A nanobody against a phage tail collar domain

The surface this nanobody covers has two parts: a helical stretch in the middle of the target chain, and a loop near its C-terminus that carries a tyrosine, a methionine and an arginine. The target is a phage tail collar domain-containing protein from the Terrabacteria group, and the sequence shown may be one domain of it. All structures and binding changes described here come from computer predictions of the interface, and none is measured.

Target sequence: MDCFIGQIELFPYNFVPQDWIACEGQLLQINANQALYSLLGARYGGNGSTTFGIPNLRGAEPVPGMIYCMALVGLYPMRS

Starting nanobody: QVQLQESGGGLVQPGGSLRLSCAASGSSISGAAVGWYRQAPGKQREPVAISFILGSTEYAEPVKGRFTISRDNAQNKVYLQMNSLKPEDTAVYYCWLWIVKTLEDSWGQGTQVTVSS

Computed backbone of the complex, before any changes:
Amino acid sequence: MDCFIGQIELFPYNFVPQDWIACEGQLLQINANQALYSLLGARYGGNGSTTFGIPNLRGAEPVPGMIYCMALVGLYPMRS
Amino acid sequence: QVQLQESGGGLVQPGGSLRLSCAASGSSISGAAVGWYRQAPGKQREPVAISFILGSTEYAEPVKGRFTISRDNAQNKVYLQMNSLKPEDTAVYYCWLWIVKTLEDSWGQGTQVTVSS
Repeated sequence: MDCFIGQIELFPYNFVPQDWIACEGQLLQINANQALYSLLGARYGGNGSTTFGIPNLRGAEPVPGMIYCMALVGLYPMRS
Repeated sequence: QVQLQESGGGLVQPGGSLRLSCAASGSSISGAAVGWYRQAPGKQREPVAISFILGSTEYAEPVKGRFTISRDNAQNKVYLQMNSLKPEDTAVYYCWLWIVKTLEDSWGQGTQVTVSS
């Protein structure tokens, strides 16, 4: 695992890789994603108590068929 | 305004143990990620152990199996049990608190841990 949790990458696949999620504005459970929640808060949606949201990047892809995905596991990034 | 006070640092021989404590005031830690970072001379500050708001933990690889973070939300304290200490663990250890709802962090002043024969 060589990425940071919450890192967004553009993939040329027609599927979402294991341990990633497509950036489509979904709500995630805080209890299952506590590290990611600590980085994002509720700024992309959710109630901030049990759920939080991730960015919606549908339609922002430079080429049709590519997918923006966010890493659900990885290194916790250094704060500056 | 959140204030963090570390204690428990000191000089210890290789293979020894220390327990660091951090007392928080000014805010409850129950809504916060809390943890420990360390900085050796001439190096960047790095995460050591983090306890998240619902009990998940993360550890840096060099300390896995040797260090244990715990928190006491009722007493507003965070602990780091450090076992099997090595000279490479020598650093200033900082208590860290991150309030997710306000996106604000707070740092302690640091406590020196020195592992040397």

Residues are numbered sequentially along each chain, without an antibody numbering scheme. In the starting design, the binder's CDR2 lies along the helical stretch. Its F52 touches target Q34, A35, S38 and Y76, while I50 meets target Y76 and I53 meets target Y37. Binder L54, G55 and S56 hydrogen-bond to target Q34, and L54 also rests against target I30 and N31.

In CDR3, W96 contacts target Y76 and R79, W98 spans target S38 and R79, and V100 sits against target Y37 and S38. The binder has its own Y37, in the framework, which touches target M78. Each variant is built on the baseline, meaning the best design so far, and compared with it.

The first variant, F52W/W98D, is predicted to weaken binding. The model cannot place it reliably on the target, so its new contacts are unknown. Both original aromatic rings link the helical stretch to the terminal loop. Tryptophan may crowd the space of F52, and aspartate is far too small to cover what W98 does, but the two effects cannot be separated here.

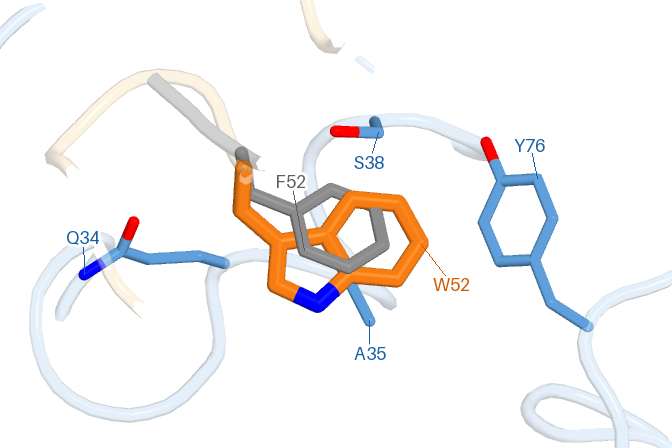
F52W beside target Q34, A35, S38 and Y76, with the old side chain in gray, the new one in orange and target residues in blue. Throughout, dashed lines are the polar contacts of just the one model drawn; the text follows the consensus of the predictions, so the two can differ.

E58Q/L103K comes out ahead in the prediction. In CDR2, E58 has no lasting contact, whereas the neutral Q58 hydrogen-bonds to the backbone of target G74. An amide can donate a hydrogen bond, which a carboxylate cannot. In CDR3, L103 only grazes target R43, and K103 brings a like charge near it, so Q58 seems the likelier source of the gain, though neither replacement is tested alone. Binder Y37 also gains contacts with target P77 and R79, and framework P47 with target Y76. Both replacements enter the baseline.

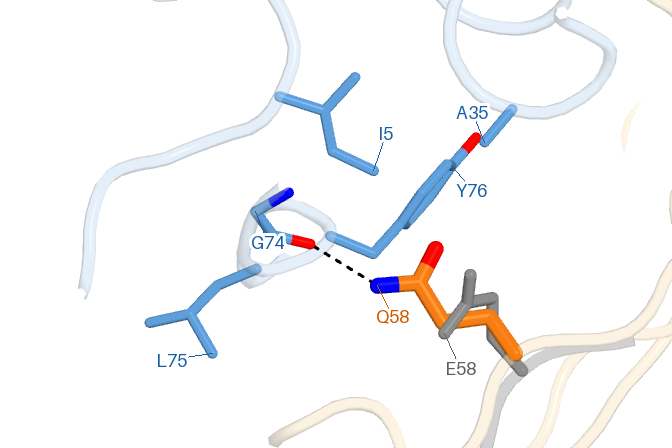
E58Q with target I5, A35, G74, L75 and Y76.

W96D is predicted to stabilize the complex. The tryptophan's contact with target Y76 gives way to a salt bridge between D96 and target R79, and framework R45 now reaches target M78. Binder Y37 loses its new contacts, and W98 no longer rests against target S38, although it keeps its hydrogen bond there. Pairing the arginine's charge appears to be worth more than the lost packing, and D96 is carried forward.

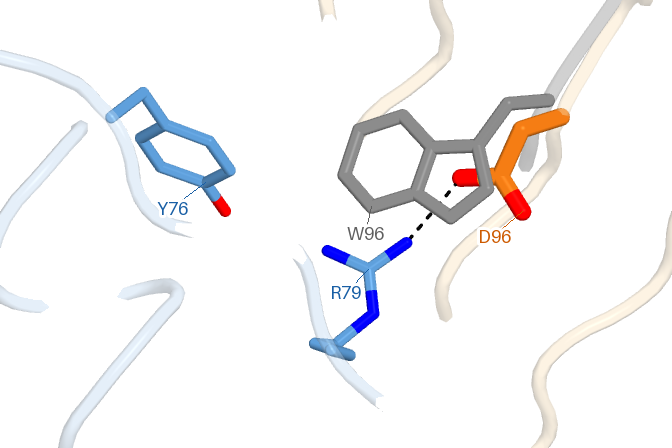
W96D with target Y76 and R79.

For W98R/I99A, the predicted effect is strongly negative, and no dependable bound structure emerges. In the baseline, W98 hydrogen-bonds to the backbone of target S38 and lies against target R79, so arginine here would put one positive charge beside another. I99 has no regular contact with the target, though it could help shape CDR3.

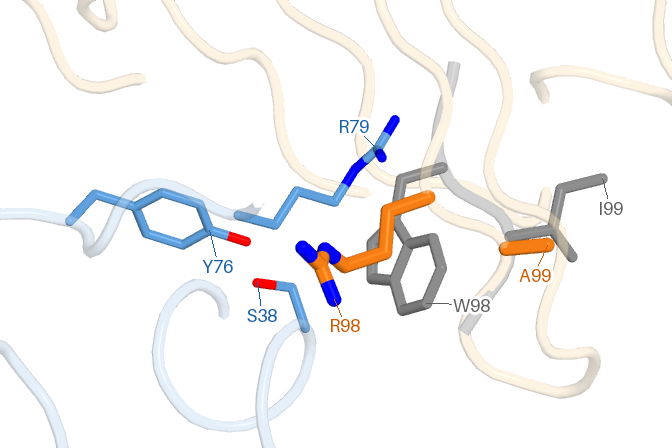
W98R/I99A near target S38, Y76 and R79.

With S56L/K103L, the design falls behind in the prediction. L56 still touches target Q34 and keeps the backbone hydrogen bond, but leucine has no hydroxyl to make the serine's additional bond. Position 103 makes no consistent contact as either lysine or leucine. The missing bond to Q34 is therefore the more plausible cause.

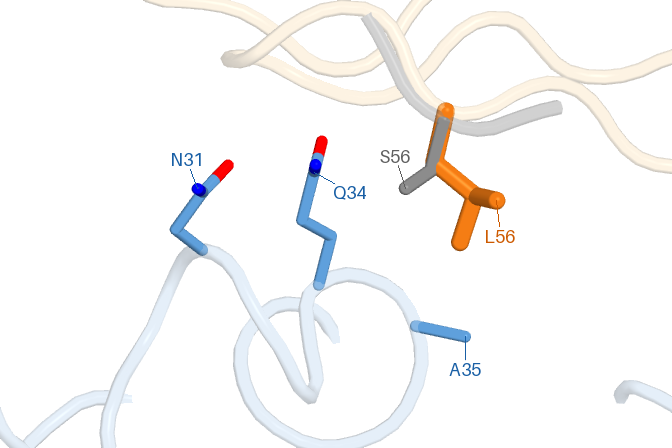
S56L with target N31, Q34 and A35.

W98T is predicted to bind much more weakly, and its position on the target becomes uncertain. As a single replacement, it shows that the baseline depends on residue 98. Threonine has a hydrogen-bond donor, but it is probably too short to reach the backbone of target S38 while also covering target R79.

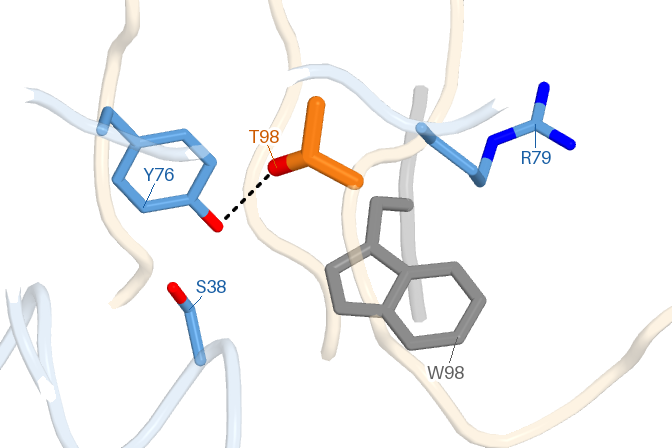
W98T with target S38, Y76 and R79.

F52I/S56T comes out far behind in the prediction, with no trustworthy arrangement of the two chains. The replacements look mild, since one stays hydrophobic and the other keeps a hydroxyl. Yet isoleucine lacks the flat ring that F52 sets between the target's helical stretch and Y76, and threonine adds a methyl group where S56 meets target Q34. Either change of shape could be responsible.

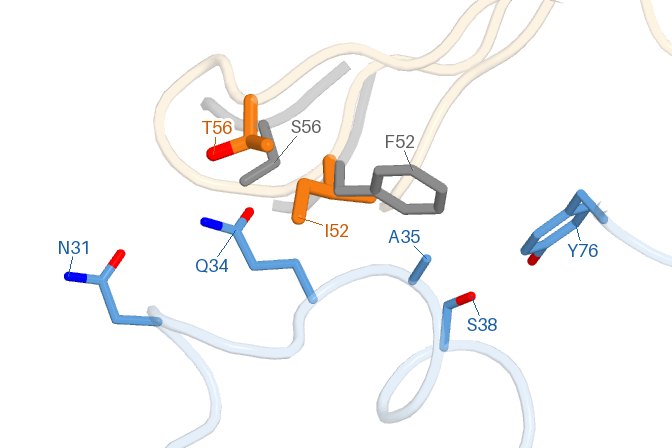
F52I/S56T laid onto the earlier design's pose, with target N31, Q34, A35, S38 and Y76.

The next variant, W98R alone, is predicted to destabilize the complex substantially. R98 keeps the hydrogen bond to the backbone of target S38, but the ring against target R79 is replaced by a nearby like charge. Binder D105 gains packing with R79, while binder P47 loses touch with target M78. In this setting, the retained bond apparently cannot make up for the repulsion and the missing ring.

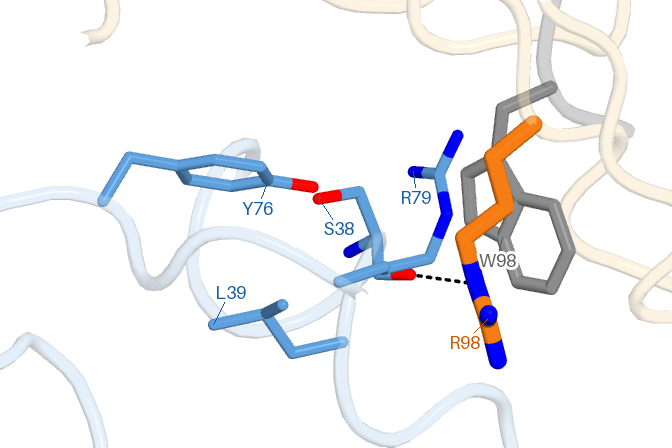
W98R with target S38, L39, Y76 and R79.

F52S/G55R has a large negative effect on predicted binding, and the model finds no convincing placement for it. Serine removes the ring that contacts target Q34, A35, S38 and Y76. G55 bonds to target Q34 through its backbone, and glycine permits turn geometries that are costly for arginine. Both replacements could disturb CDR2.

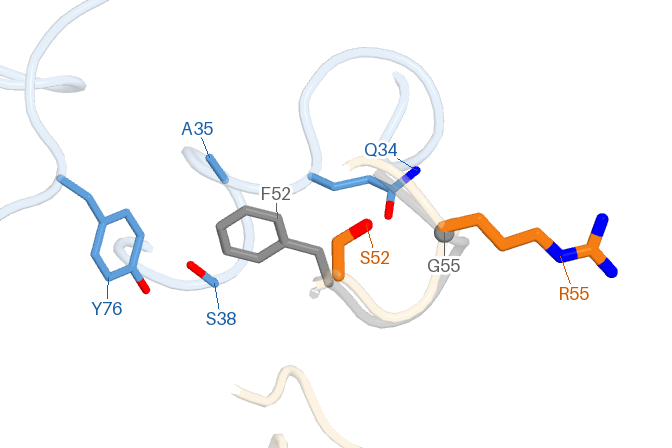
F52S/G55R laid onto the earlier design's pose, with target Q34, A35, S38 and Y76.

On its own, W98D is predicted to weaken binding sharply, and the bound structure is unresolved. An acid near target R79 sounds attractive after W96D, but binder D96 and D105 already form salt bridges with that arginine. Aspartate also cannot donate the hydrogen bond that W98 gives to the backbone of target S38. A charge that suits one position need not suit its neighbor.

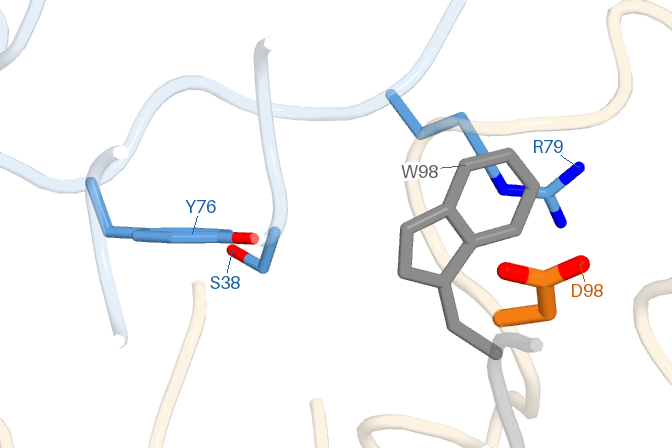
W98D with target S38, Y76 and R79.

The prediction puts S28T/I53P far behind the baseline and yields no reliable complex. S28, in CDR1, makes no sustained contact with the target, whereas I53 lies against target Y37. Proline would shrink that contact and constrain the backbone just before the residues that bond to target Q34. This makes I53P the likelier cause, although the variant does not isolate it.

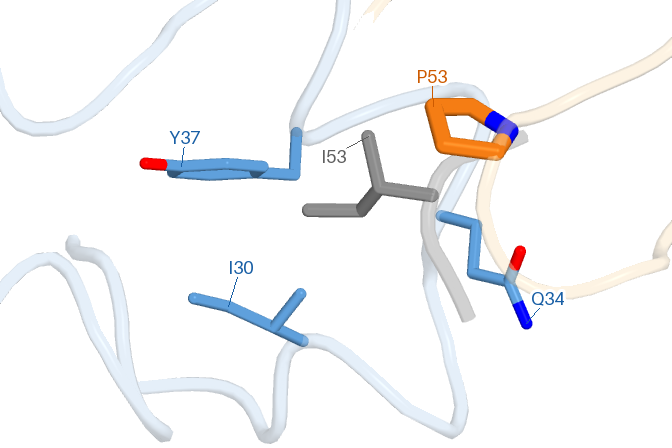
I53P with target I30, Q34 and Y37.

I50Y/V100T is also predicted to bind far more weakly, with its docking left in doubt. Tyrosine adds considerable bulk where I50 meets target Y76. Threonine is close to valine in shape, but puts a hydroxyl into the contact that V100 makes with target Y37 and S38. Crowding at one site or added polarity at the other could account for the loss.

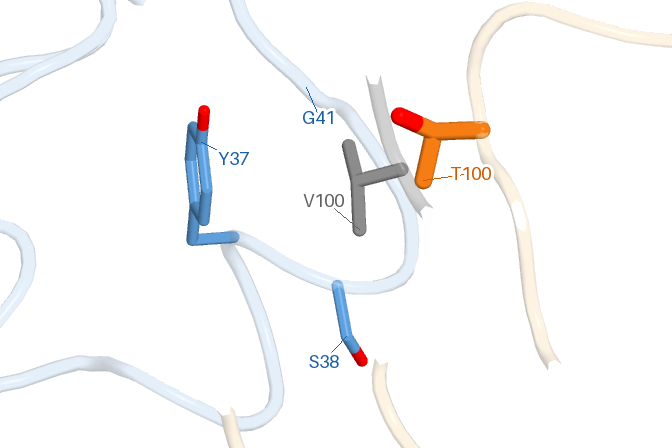
V100T with target Y37, S38 and G41.

For D105R, in CDR3, the predicted effect is large and negative. The baseline's D105 forms a salt bridge with target R79. R105 still touches that residue and even hydrogen-bonds to its backbone, but attraction has become repulsion. The result suggests that the sign of the charge matters more here than an added hydrogen bond.

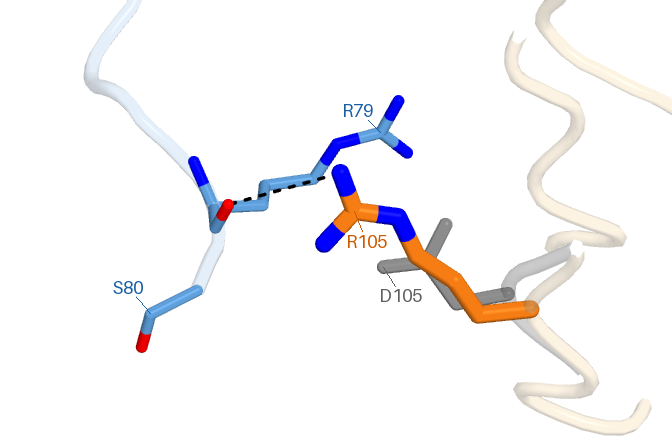
D105R with target R79 and S80.

W98R/K103L is predicted to strengthen binding. R98 now hydrogen-bonds to the backbone of both target S38 and L39, though it remains close to the like charge of target R79. L103 settles against target L40, where the lysine has no contact. Binder Y37 gains packing and a hydrogen bond with R79, and D105 adds packing there too. Both replacements are kept, which returns position 103 to its starting leucine.

This variant differs from W98R alone only at position 103, so the leucine is what turns a large predicted loss into a gain. Yet K103L makes no such contact in S56L/K103L, where W98 is present. The two residues appear to cooperate, perhaps because leucine anchors CDR3 where R98 can bond better, and because removing the lysine reduces the local positive charge.

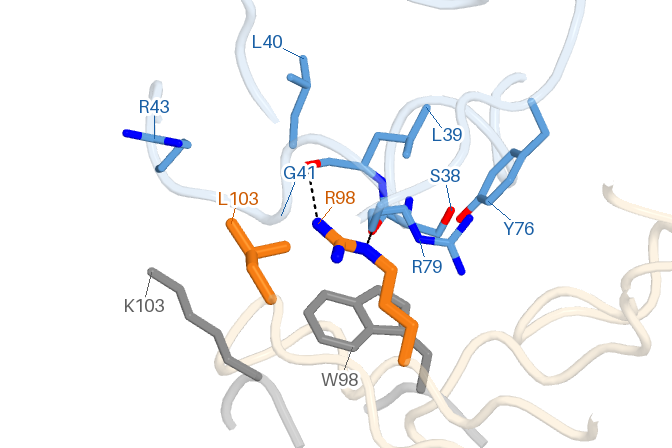
W98R/K103L with target S38, L39, L40, G41, R43, Y76 and R79.

Against this new baseline, I50M/R98F is predicted to destabilize the complex greatly. M50 preserves the contact with target Y76. F98 puts a ring back against target R79, but its side chain cannot hydrogen-bond to the backbone of target S38 or L39. Binder L103 also loses target L40, and binder Y37 loses R79. The changed contacts point toward R98F, although methionine may share the cost.

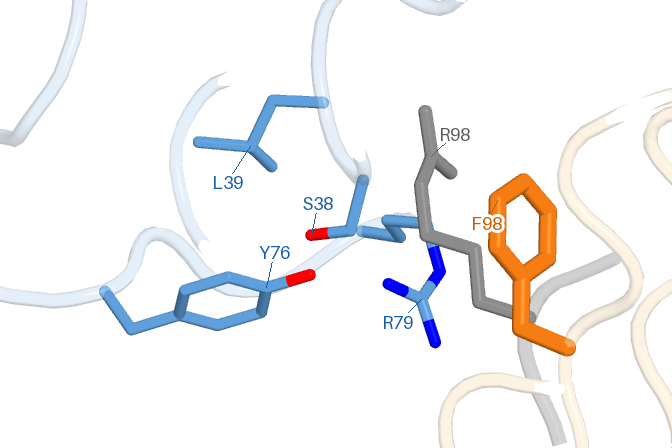
R98F with target S38, L39, Y76 and R79.

G55S/D105A comes out a long way behind in the prediction. S55 makes only glancing contact with target Q34 in place of the glycine's backbone bond, and neighboring S56 loses a hydrogen bond to Q34 as well. A105 still touches target R79 but cannot form a salt bridge, and binder Y37 loses its hold on that arginine. Both parts of the interface suffer, so the loss cannot be assigned to one replacement.

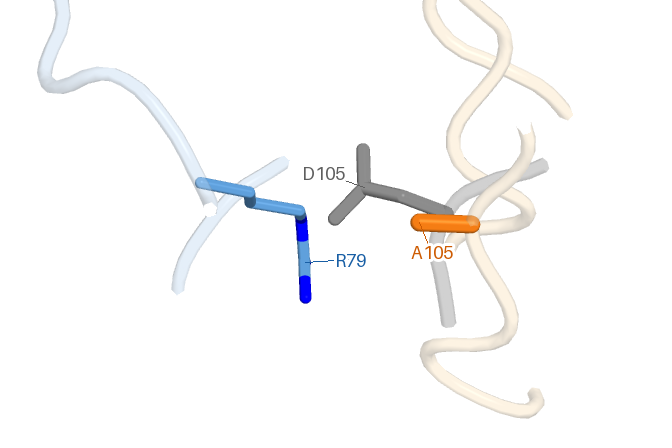
D105A with target R79.

F52Y/Q58F is predicted to bind more weakly. Y52 retains the contacts with target Q34, A35 and Y76 but loses S38, so the ring seems to be accommodated imperfectly once it carries a hydroxyl. F58 gives up the hydrogen bond to the backbone of target G74 and finds no stable contact in return. Either loss could contribute.

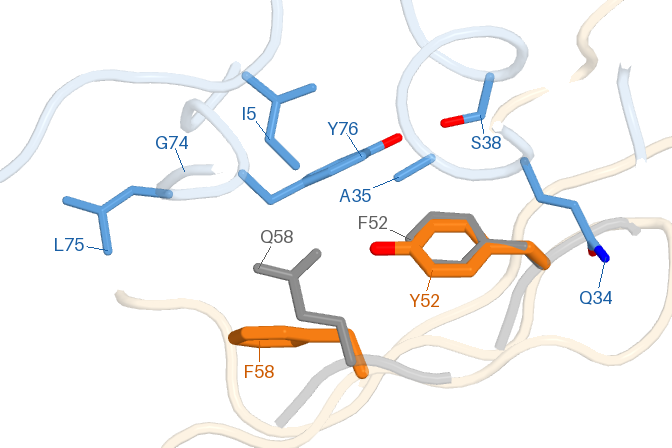
F52Y/Q58F with target I5, Q34, A35, S38, G74, L75 and Y76.

With F52R/L103N, the predicted effect is strongly negative, and the model does not settle on a binding position. Arginine brings a flexible, charged side chain to the uncharged patch that F52 covers. Asparagine makes position 103 polar where leucine meets target L40. Each removes a hydrophobic contact, and their shares of the loss are unknown.

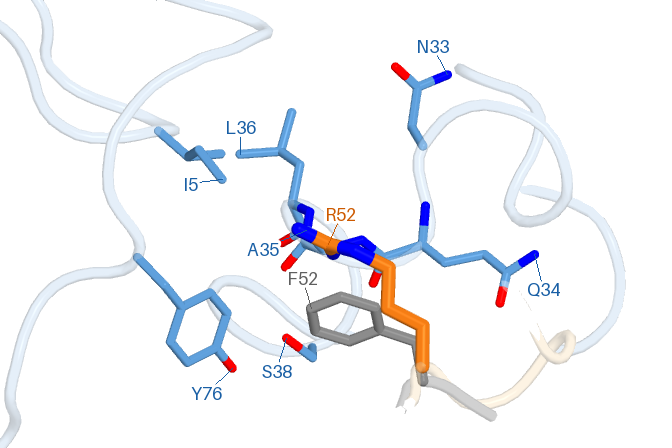
F52R laid onto the earlier design's pose, with target I5, N33, Q34, A35, L36, S38 and Y76.

I50P is predicted to weaken binding. P50 still touches target Y76, so the contacts do not explain the result. Proline lacks a backbone NH and may strain the strand leading into CDR2.

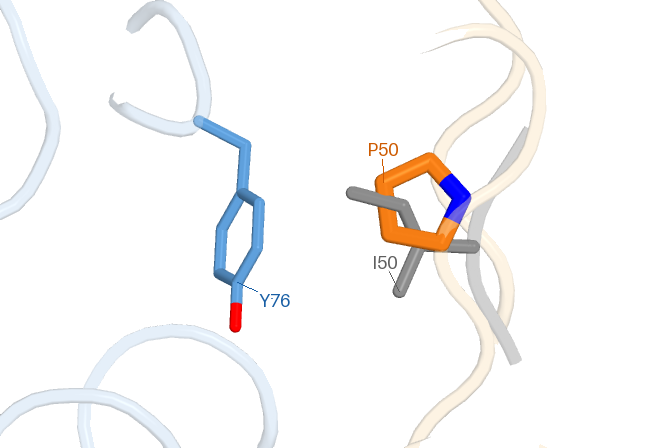
I50P with target Y76.

The best design overall is the baseline reached with W98R/K103L. It differs from the start by E58Q/W96D/W98R, comes out far ahead of it in the prediction, and has a confidently modelled interface.

Final nanobody: QVQLQESGGGLVQPGGSLRLSCAASGSSISGAAVGWYRQAPGKQREPVAISFILGSTQYAEPVKGRFTISRDNAQNKVYLQMNSLKPEDTAVYYCDLRIVKTLEDSWGQGTQVTVSS

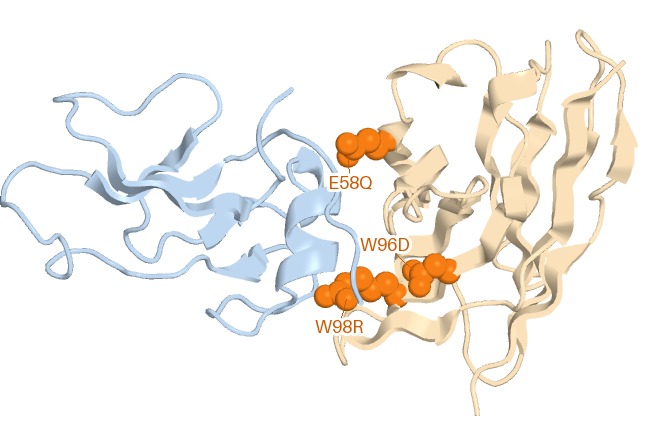
The final complex, with the target in pale blue, the binder in pale orange and the side chains that differ from the start as orange spheres.

Along the target's helical stretch, the predictions favor a closely fitted CDR2. That means phenylalanine at binder position 52, and L54, G55 and S56 holding target Q34 through hydrogen bonds. Hydrophobic I53 and V100 cover target Y37, and I50 meets target Y76. Every variant that changes F52, G55 or S56 falls behind in the prediction, though each carries a second replacement, so the evidence for any one of them is indirect.

At the terminal loop, the predictions favor aspartates at binder positions 96 and 105 to pair with target R79, and a design with glutamine at 58 to bond to the backbone of target G74. Framework Y37, R45, P47 and W107 gather around target M78, although none is varied. Position 98 appears to need a long side chain that donates a hydrogen bond to the backbone of target S38. Tryptophan serves, and arginine is favored only alongside L103, which rests against target L40.

The predictions argue against short residues at binder position 98, a positive charge at 105, proline at 50 or 53, and small or charged substitutes for F52. They also favor judging positions 98 and 103 together, because the modelled value of one depends on the other.